A binder for this site on phosphoglycerate mutase from Pseudobdellovibrionaceae faces a mixed chemical problem. Acidic and basic side chains lie among histidines and other aromatic rings, so covering the surface means displacing water from polar groups that then need new partners. The structures and effects described here are all computational predictions, evaluated at the interface, with nothing measured.

The target sequence is: MKCVLFRHAHKGIMPFEDPELSLQGFEQAARLMDEVTLSRLPIPTLLYVSPKRRTSQTLYPLSKMHHLNLQVCPELDQHSHSESLQEFRQRIQKWLDEVSATTDKNAVIFMCTHYDWIEEAMSLINCDRDLNTFEFSHWHPTQYVVFDIQDDLWKFVRKGTAK

The starting design, a helical minibinder of 79 residues, is: GVEETAEEIVRRMKEGVAAGISPKRKRELVAELSEEFGVSIDDLFEAYDEVKEGTPEALREARLLLFVAVREHRKRLAQ

Backbone model:
Amino acid sequence: MKCVLFRHAHKGIMPFEDPELSLQGFEQAARLMDEVTLSRLPIPTLLYVSPKRRTSQTLYPLSKMHHLNLQVCPELDQHSHSESLQEFRQRIQKWLDEVSATTDKNAVIFMCTHYDWIEEAMSLINCDRDLNTFEFSHWHPTQYVVFDIQDDLWKFVRKGTAK
Amino acid sequence: GVEETAEEIVRRMKEGVAAGISPKRKRELVAELSEEFGVSIDDLFEAYDEVKEGTPEALREARLLLFVAVREHRKRLAQ
């Protein structure tokens, strides 16, 4: 099976509690369709997003292109001060274990989440290379990482971004 | 004030960038700043990348992001 982690596209400022994408962010989200069309991304079968509107807005063009529903997953939400960092890490680990336990070998799961979530995930994923390096410690809007998952091993394929 | 707090965060980030801190130390720095100033870890990571980029445009974006984040945090505390 395949999994792709995305940081959401460029966010605006408003509304302050749940900022939407900026104009630049909407342009970036639209360009993700080219990443699939040009075979830089696999064709998705499942689209997961966090409760924050910007993550849904990032994958919305792909959802329309592929006729898939955006599934809201609270597990993909950014850290909040209502949970400790240890609780945040445990929430992420539990989610990664659930993805690894997916039985559909043809599944291609796109997950759109947040910079802090992905930073923690890079330290938790059982990967065939070291993800605790400078290469995996910065996550620009729409940057994504592709994994092939076999028997709980996440094999790194590539890191990309919308162009 | 809000602006002084945002500038202090930028200063701390510039020190980390100049020191070439490891990914682990970057996560620790961001967590410390979040605990101290109430800005979300996610916003602090975004600001850090802009500070690391270091162009005048990137630094302006980082300062704006942090100014808004600090201001919104203080508004919530005042409620």
């Amino acid at each position: 099976m395949k999994c792709v982690l995305f940081r959401h596209a460029h966010k605006g400022i408003m509304p302050f509690e749940d900022p939407e994408l900026s104009l630049q962010g909407f342009e970036q989200a639209a360009r993700l369709m080219d990443e699939v069309t040009l075979s830089r991304l696999p064709i998705p079968t499942l689209l997961y997003v966090s409760p924050k509107r910007r993550t849904s807005q990032t994958l919305y063009p792909l959802s329309k292109m592929h006729h898939l529903n955006l599934q809201v997953c609270p597990e993909l939400d950014q850290h909040s001060h209502s949970e400790s960092l240890q609780e945040f890490r445990q929430r992420i680990q539990k989610w990664l274990d659930e993805v690894s336990a997916t039985t559909d070998k043809n599944a291609v799961i796109f997950m759109c989440t947040h910079y802090d979530w992905i930073e923690e995930a890079m330290s938790l994923i059982n990967c065939d290379r070291d993800l605790n390096t400078f290469e995996f410690s910065h996550w620009h809007p729409t940057q994504y990482v592709v994994f092939d998952i076999q028997d709980d091993l996440w094999k790194f394929v590539r890191k990309g971004t919308a162009k | 004030g809000v602006e002084e707090t945002a500038e202090e965060i930028v200063r701390r980030m510039k020190e980390g960038v100049a020191a070439g801190i490891s990914p682990k130390r970057k996560r620790e720095l961001v967590a410390e700043l979040s605990e101290e100033f109430g800005v979300s870890i996610d916003d602090l990571f975004e600001a850090y990348d802009e500070v690391k980029e270091g162009t005048p445009e990137a630094l302006r974006e980082a300062r704006l992001l942090l100014f808004v984040a600090v201001r919104e945090h203080r508004k919530r505390l005042a409620q």

Each candidate is made from the working design, meaning the best so far. All swaps are in the binder, and I label target residues as such.

Arg27Asn, in helix 2, gives a far lower predicted affinity. Arg27 lies against target Glu119 and forms a salt bridge with it, which a short, neutral asparagine cannot do. The candidate has no reliable predicted placement on the target, so blaming the lost reach and charge is only an inference.

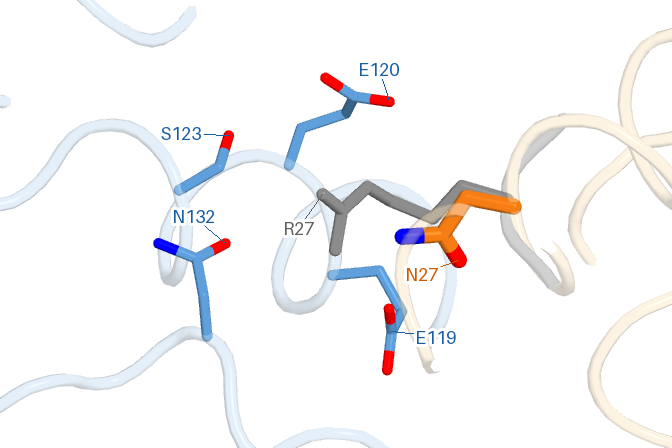
Arg27Asn is overlaid on the earlier design's pose near target Glu119, Glu120, Ser123 and Asn132, with the old side chain gray, the new one orange and target residues blue. Each close-up shows one of several predicted models, with close polar atoms joined by dashes; the text follows the consensus of the predictions, so the two can differ.

Gly38Ile, in the loop between helices 2 and 3, makes a poorer predicted binder. The glycine backbone hydrogen-bonds to target His81, whereas isoleucine only grazes it. Binder Ser34 picks up hydrogen bonds to that histidine, but Glu46 loses target Lys11 and Val68 loses target Phe16. A branched residue may restrict the loop enough to shift the neighboring helices.

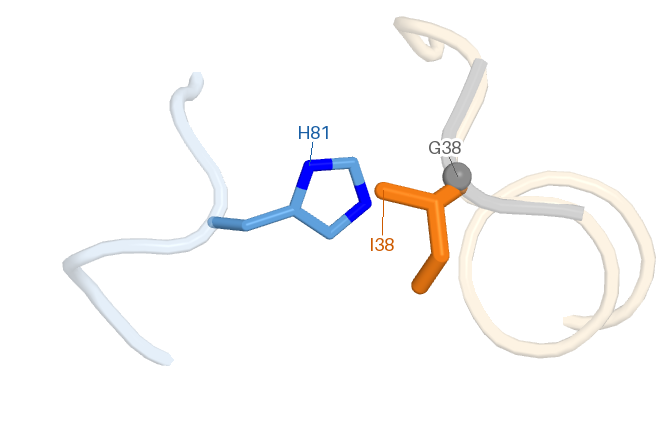
Gly38Ile is shown beside target His81.

With Asp42Arg, in helix 3, predicted binding is greatly reduced. Asp42 hydrogen-bonds to the backbone of target Tyr115 and Asp116, despite the latter's negative charge. Arginine instead rests against target Gln78 and Asp116 and bonds to target His81, while the salt bridges of binder Arg27 and Asp43 disappear. Reversing the charge looks attractive on paper, but a small acceptor that fits the backbone probably matters more.

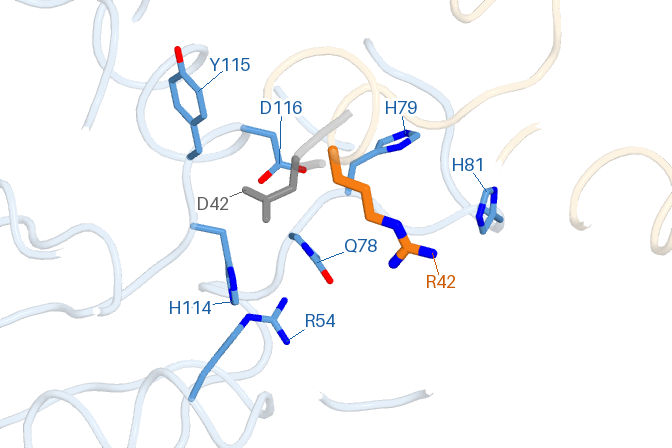
Asp42Arg is shown with target residues including Gln78, His81, Tyr115 and Asp116.

Ser34Arg in helix 2, together with Glu61Asp in helix 4, is far inferior by the score. Position 34 goes from brushing target His81 to lying against target His79, and neither acid at 61 has a lasting partner. The bridge from Glu46 to target Lys11 is lost. These modest changes do not readily explain so large a drop, and neither swap can be singled out.

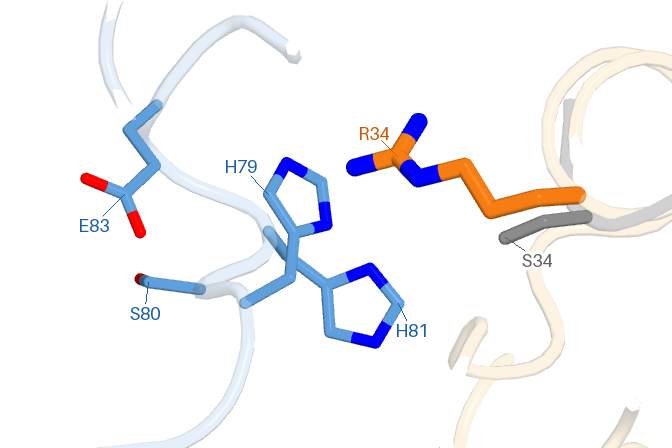
Ser34Arg is shown near target His79, Ser80, His81 and Glu83.

Phe45Met, in helix 3, is expected to reduce affinity. The phenyl ring spans target Tyr115, Asp116 and Glu119, and methionine keeps only the tyrosine and glutamate. Lys26 gains a salt bridge to target Glu119 as Glu46 loses its bridge to target Lys11. A broad, rigid ring seems to cover this patch better than a flexible chain.

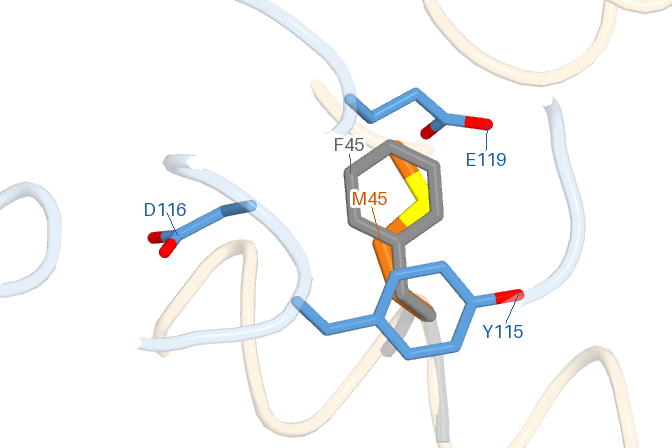
Phe45Met is shown against target Tyr115, Asp116 and Glu119.

For Lys26Asn, in helix 2, predicted affinity is much lower. Lysine donates hydrogen bonds to target Tyr115 and the backbone of target Ser137, while asparagine holds no consistent contact. Since no other contacts change, the likely explanation is that the shorter side chain cannot reach these partners.

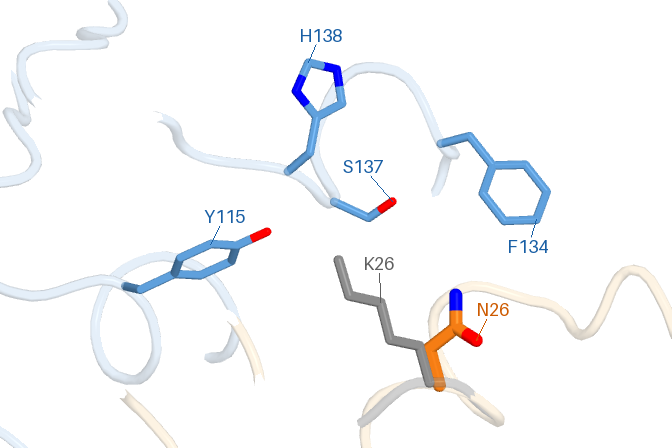
Lys26Asn is shown with target Tyr115, Phe134, Ser137 and His138.

Glu46Ile with Lys52Tyr, both in helix 3, gives a better predicted binder. Position 46 trades salt bridges with target Arg7 and Lys11 for packing against target Arg7 and Tyr115. Lys52 has no regular partner, but tyrosine settles against target Phe134 and His138. Elsewhere, Asp42 gains contact with target Gln78, and Arg27 comes near the similarly charged target Arg89.

Exposed salt bridges often contribute little because water competes for both partners, so added packing plausibly outweighs their loss. The credit belongs to the pair, since neither swap is tested alone, and both enter the working design.

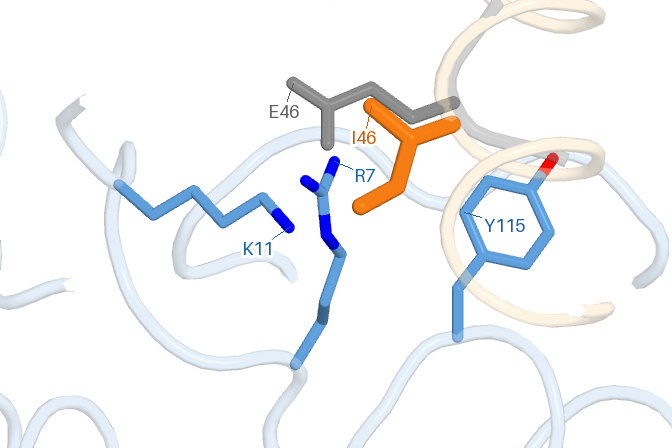
Glu46Ile is shown with target Arg7, Lys11 and Tyr115.

Glu61Pro, in helix 4, lowers predicted affinity. In the updated working design, Glu61 hydrogen-bonds to target His10. Proline loses that bond, and nearby Leu64 comes away from target Ile13. Proline also lacks the amide hydrogen used in helical bonding, so local distortion may contribute.

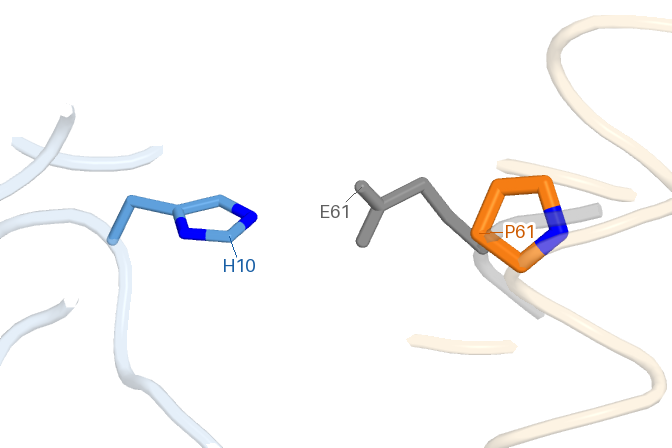
Glu61Pro is shown beside target His10.

Asp43Glu, in helix 3, is inferior by the score. Either acid forms a salt bridge with target Lys11, but with glutamate, Asp42 loses target Gln78 and Leu64 loses target Ile13, while Pro23 gains target Asn132. Accommodating the extra methylene may nudge the binder out of its fit, even though the charge is conserved.

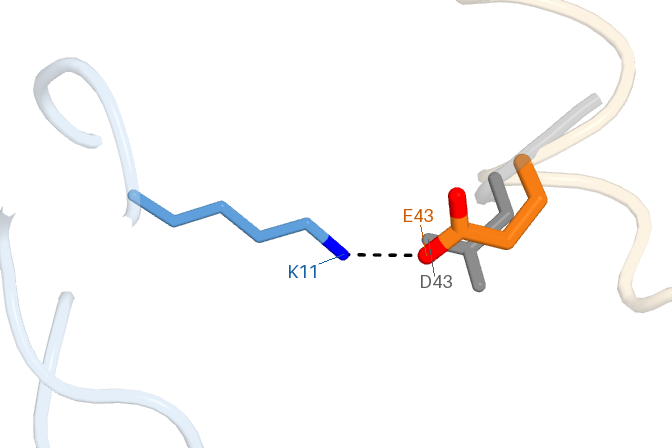
Asp43Glu is shown beside target Lys11.

Combining Lys26Arg and Arg27Gln in helix 2 is expected to reduce affinity sharply. Arg26 forms a salt bridge with target Glu119 but gives up lysine's hydrogen bonds to target Tyr115 and Ser137. Gln27 hardly reaches that glutamate, and Pro23 slips off target Thr133. Moving the bridge to a neighboring position apparently cannot replace the original arrangement, though the cost of each swap is unknown.

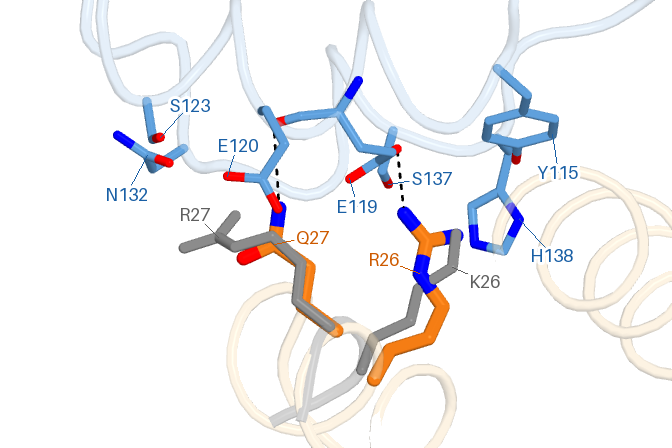
Lys26Arg and Arg27Gln are shown with target residues including Tyr115, Glu119 and Ser137.

With Glu53Ser in helix 3 and Glu61Ser in helix 4, predicted binding is reduced. Position 53 has no persistent target contact before or after, while Ser61 loses the hydrogen bond to target His10. That loss is shared with the proline candidate, which suggests the bond is useful, although the swap at 53 or the change in net charge could also matter.

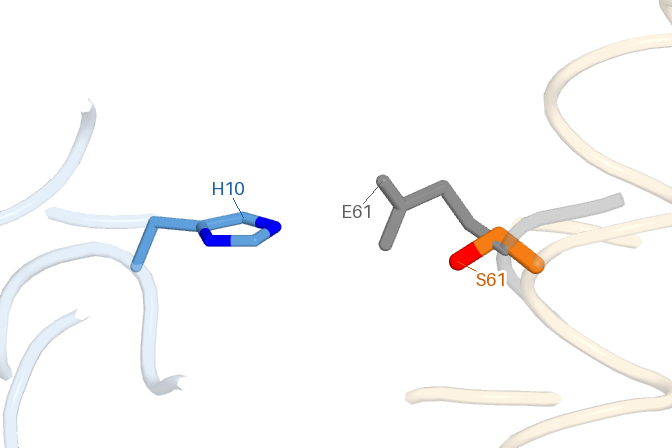
Glu61Ser is shown beside target His10.

Lys26Phe makes a far poorer predicted binder. A phenyl ring has neither lysine's charge nor its ability to hydrogen-bond to target Tyr115 and Ser137. The modelled complex is too uncertain to assign new contacts, but the result fits a need for a long side chain with a polar tip at this point on helix 2.

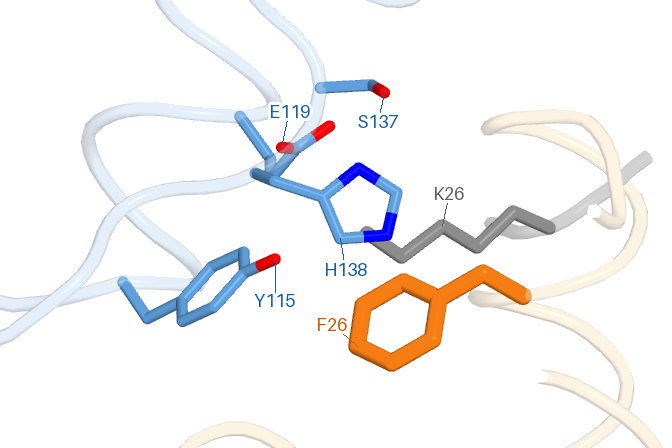
Lys26Phe is shown with target Tyr115, Glu119, Ser137 and His138.

Asp49His, in helix 3, is expected to enhance affinity. Aspartate touches target Tyr115 and hydrogen-bonds to target His138. Histidine nestles against target Tyr115, His138, Trp139 and His140, and hydrogen-bonds to the last of these. Its ring probably suits this aromatic cluster because it offers both a flat face and polar nitrogens.

The surrounding network also rearranges. Lys26 exchanges its bond to target Tyr115 for another to target Ser137, and takes over the salt bridge to target Glu119 from Arg27. Glu53 gains a hydrogen bond to target His138, and Ile46 leaves target Arg7. His49 joins the working design.

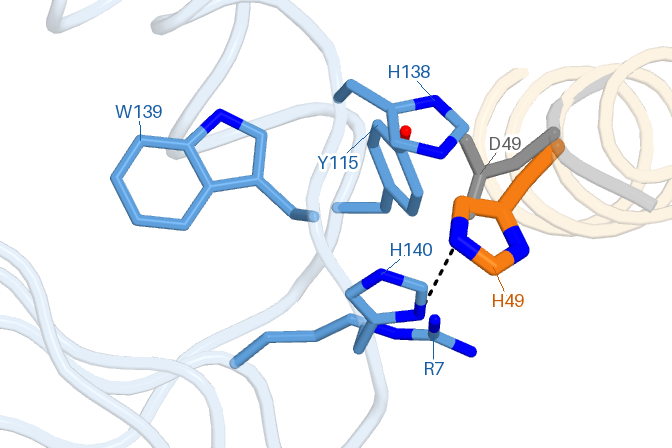
Asp49His is shown with target Arg7, Tyr115, His138, Trp139 and His140.

For Asp42Asn in helix 3 plus Leu64His in helix 4, predicted affinity is far lower. Asparagine keeps the bonds to the backbone of target Tyr115 and Asp116 and removes the charge repulsion, but its own backbone no longer bonds to that aspartate. His64 loses leucine's contact with target Ile13, Val68 loses the same partner, and Glu61 no longer rests on target His10. Weaker bonding by a neutral amide, a loosened helix 4, or both could be responsible.

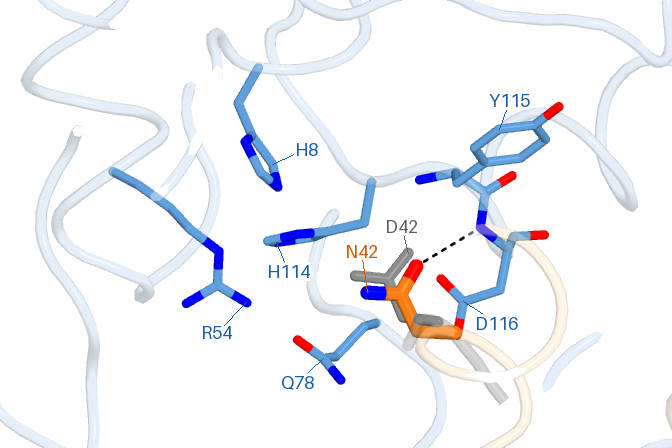
Asp42Asn is shown with target residues including Gln78, His114, Tyr115 and Asp116.

Glu15Lys in helix 1, paired with His49Asp in helix 3, is inferior by the score. Neither residue at 15 engages the target. Asp49 hydrogen-bonds to target Tyr115, His138 and the Trp139 backbone, but packs only against the tyrosine. The bridge to target Glu119 returns from Lys26 to Arg27, and Ile46 shifts from target Tyr115 to target Arg7. Given the earlier single swap at 49, losing the ring is the likelier cause, and extra hydrogen bonds do not appear to compensate.

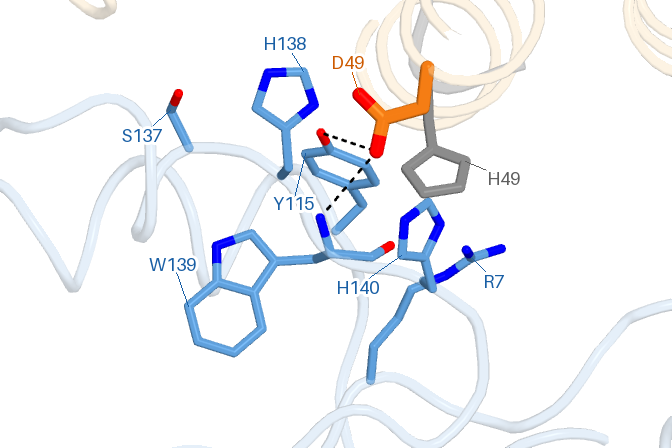
His49Asp is shown with target residues including Tyr115, His138, Trp139 and His140.

The best design overall carries Glu46Ile, Asp49His and Lys52Tyr. Its predicted affinity is far higher than the starting design's, and its interface is modelled with confidence.

Its sequence is: GVEETAEEIVRRMKEGVAAGISPKRKRELVAELSEEFGVSIDDLFIAYHEVYEGTPEALREARLLLFVAVREHRKRLAQ

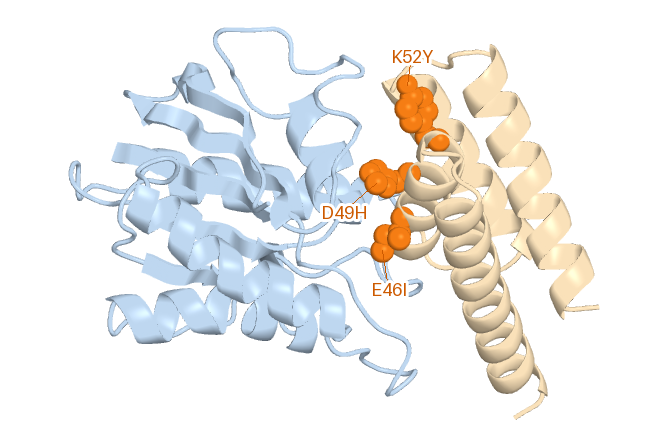
The whole final complex is shown with the target pale blue, the binder pale orange and the side chains that differ from the start as orange spheres.

For this target, the predictions favor a helix 3 that covers the aromatic surface around target Tyr115 and His138. That means a phenyl ring at binder position 45, a ring that can hydrogen-bond at 49, and hydrophobic Ile46 together with aromatic Tyr52. Beside these, they favor short acids: Asp42 against the target backbone and Asp43 opposite target Lys11.

On helix 2, the preference is for long, positive side chains, with Lys26 reaching target Ser137 and both Lys26 and Arg27 meeting target Glu119. Helix 4 appears to add support through Glu61 at target His10 and the nonpolar Leu64 and Val68 at target Ile13, though that evidence is less direct. The predictions argue against shortening or neutralizing 26 and 27, reversing the charge at 42, lengthening 43, putting a bulky residue in place of Gly38, or introducing proline at 61.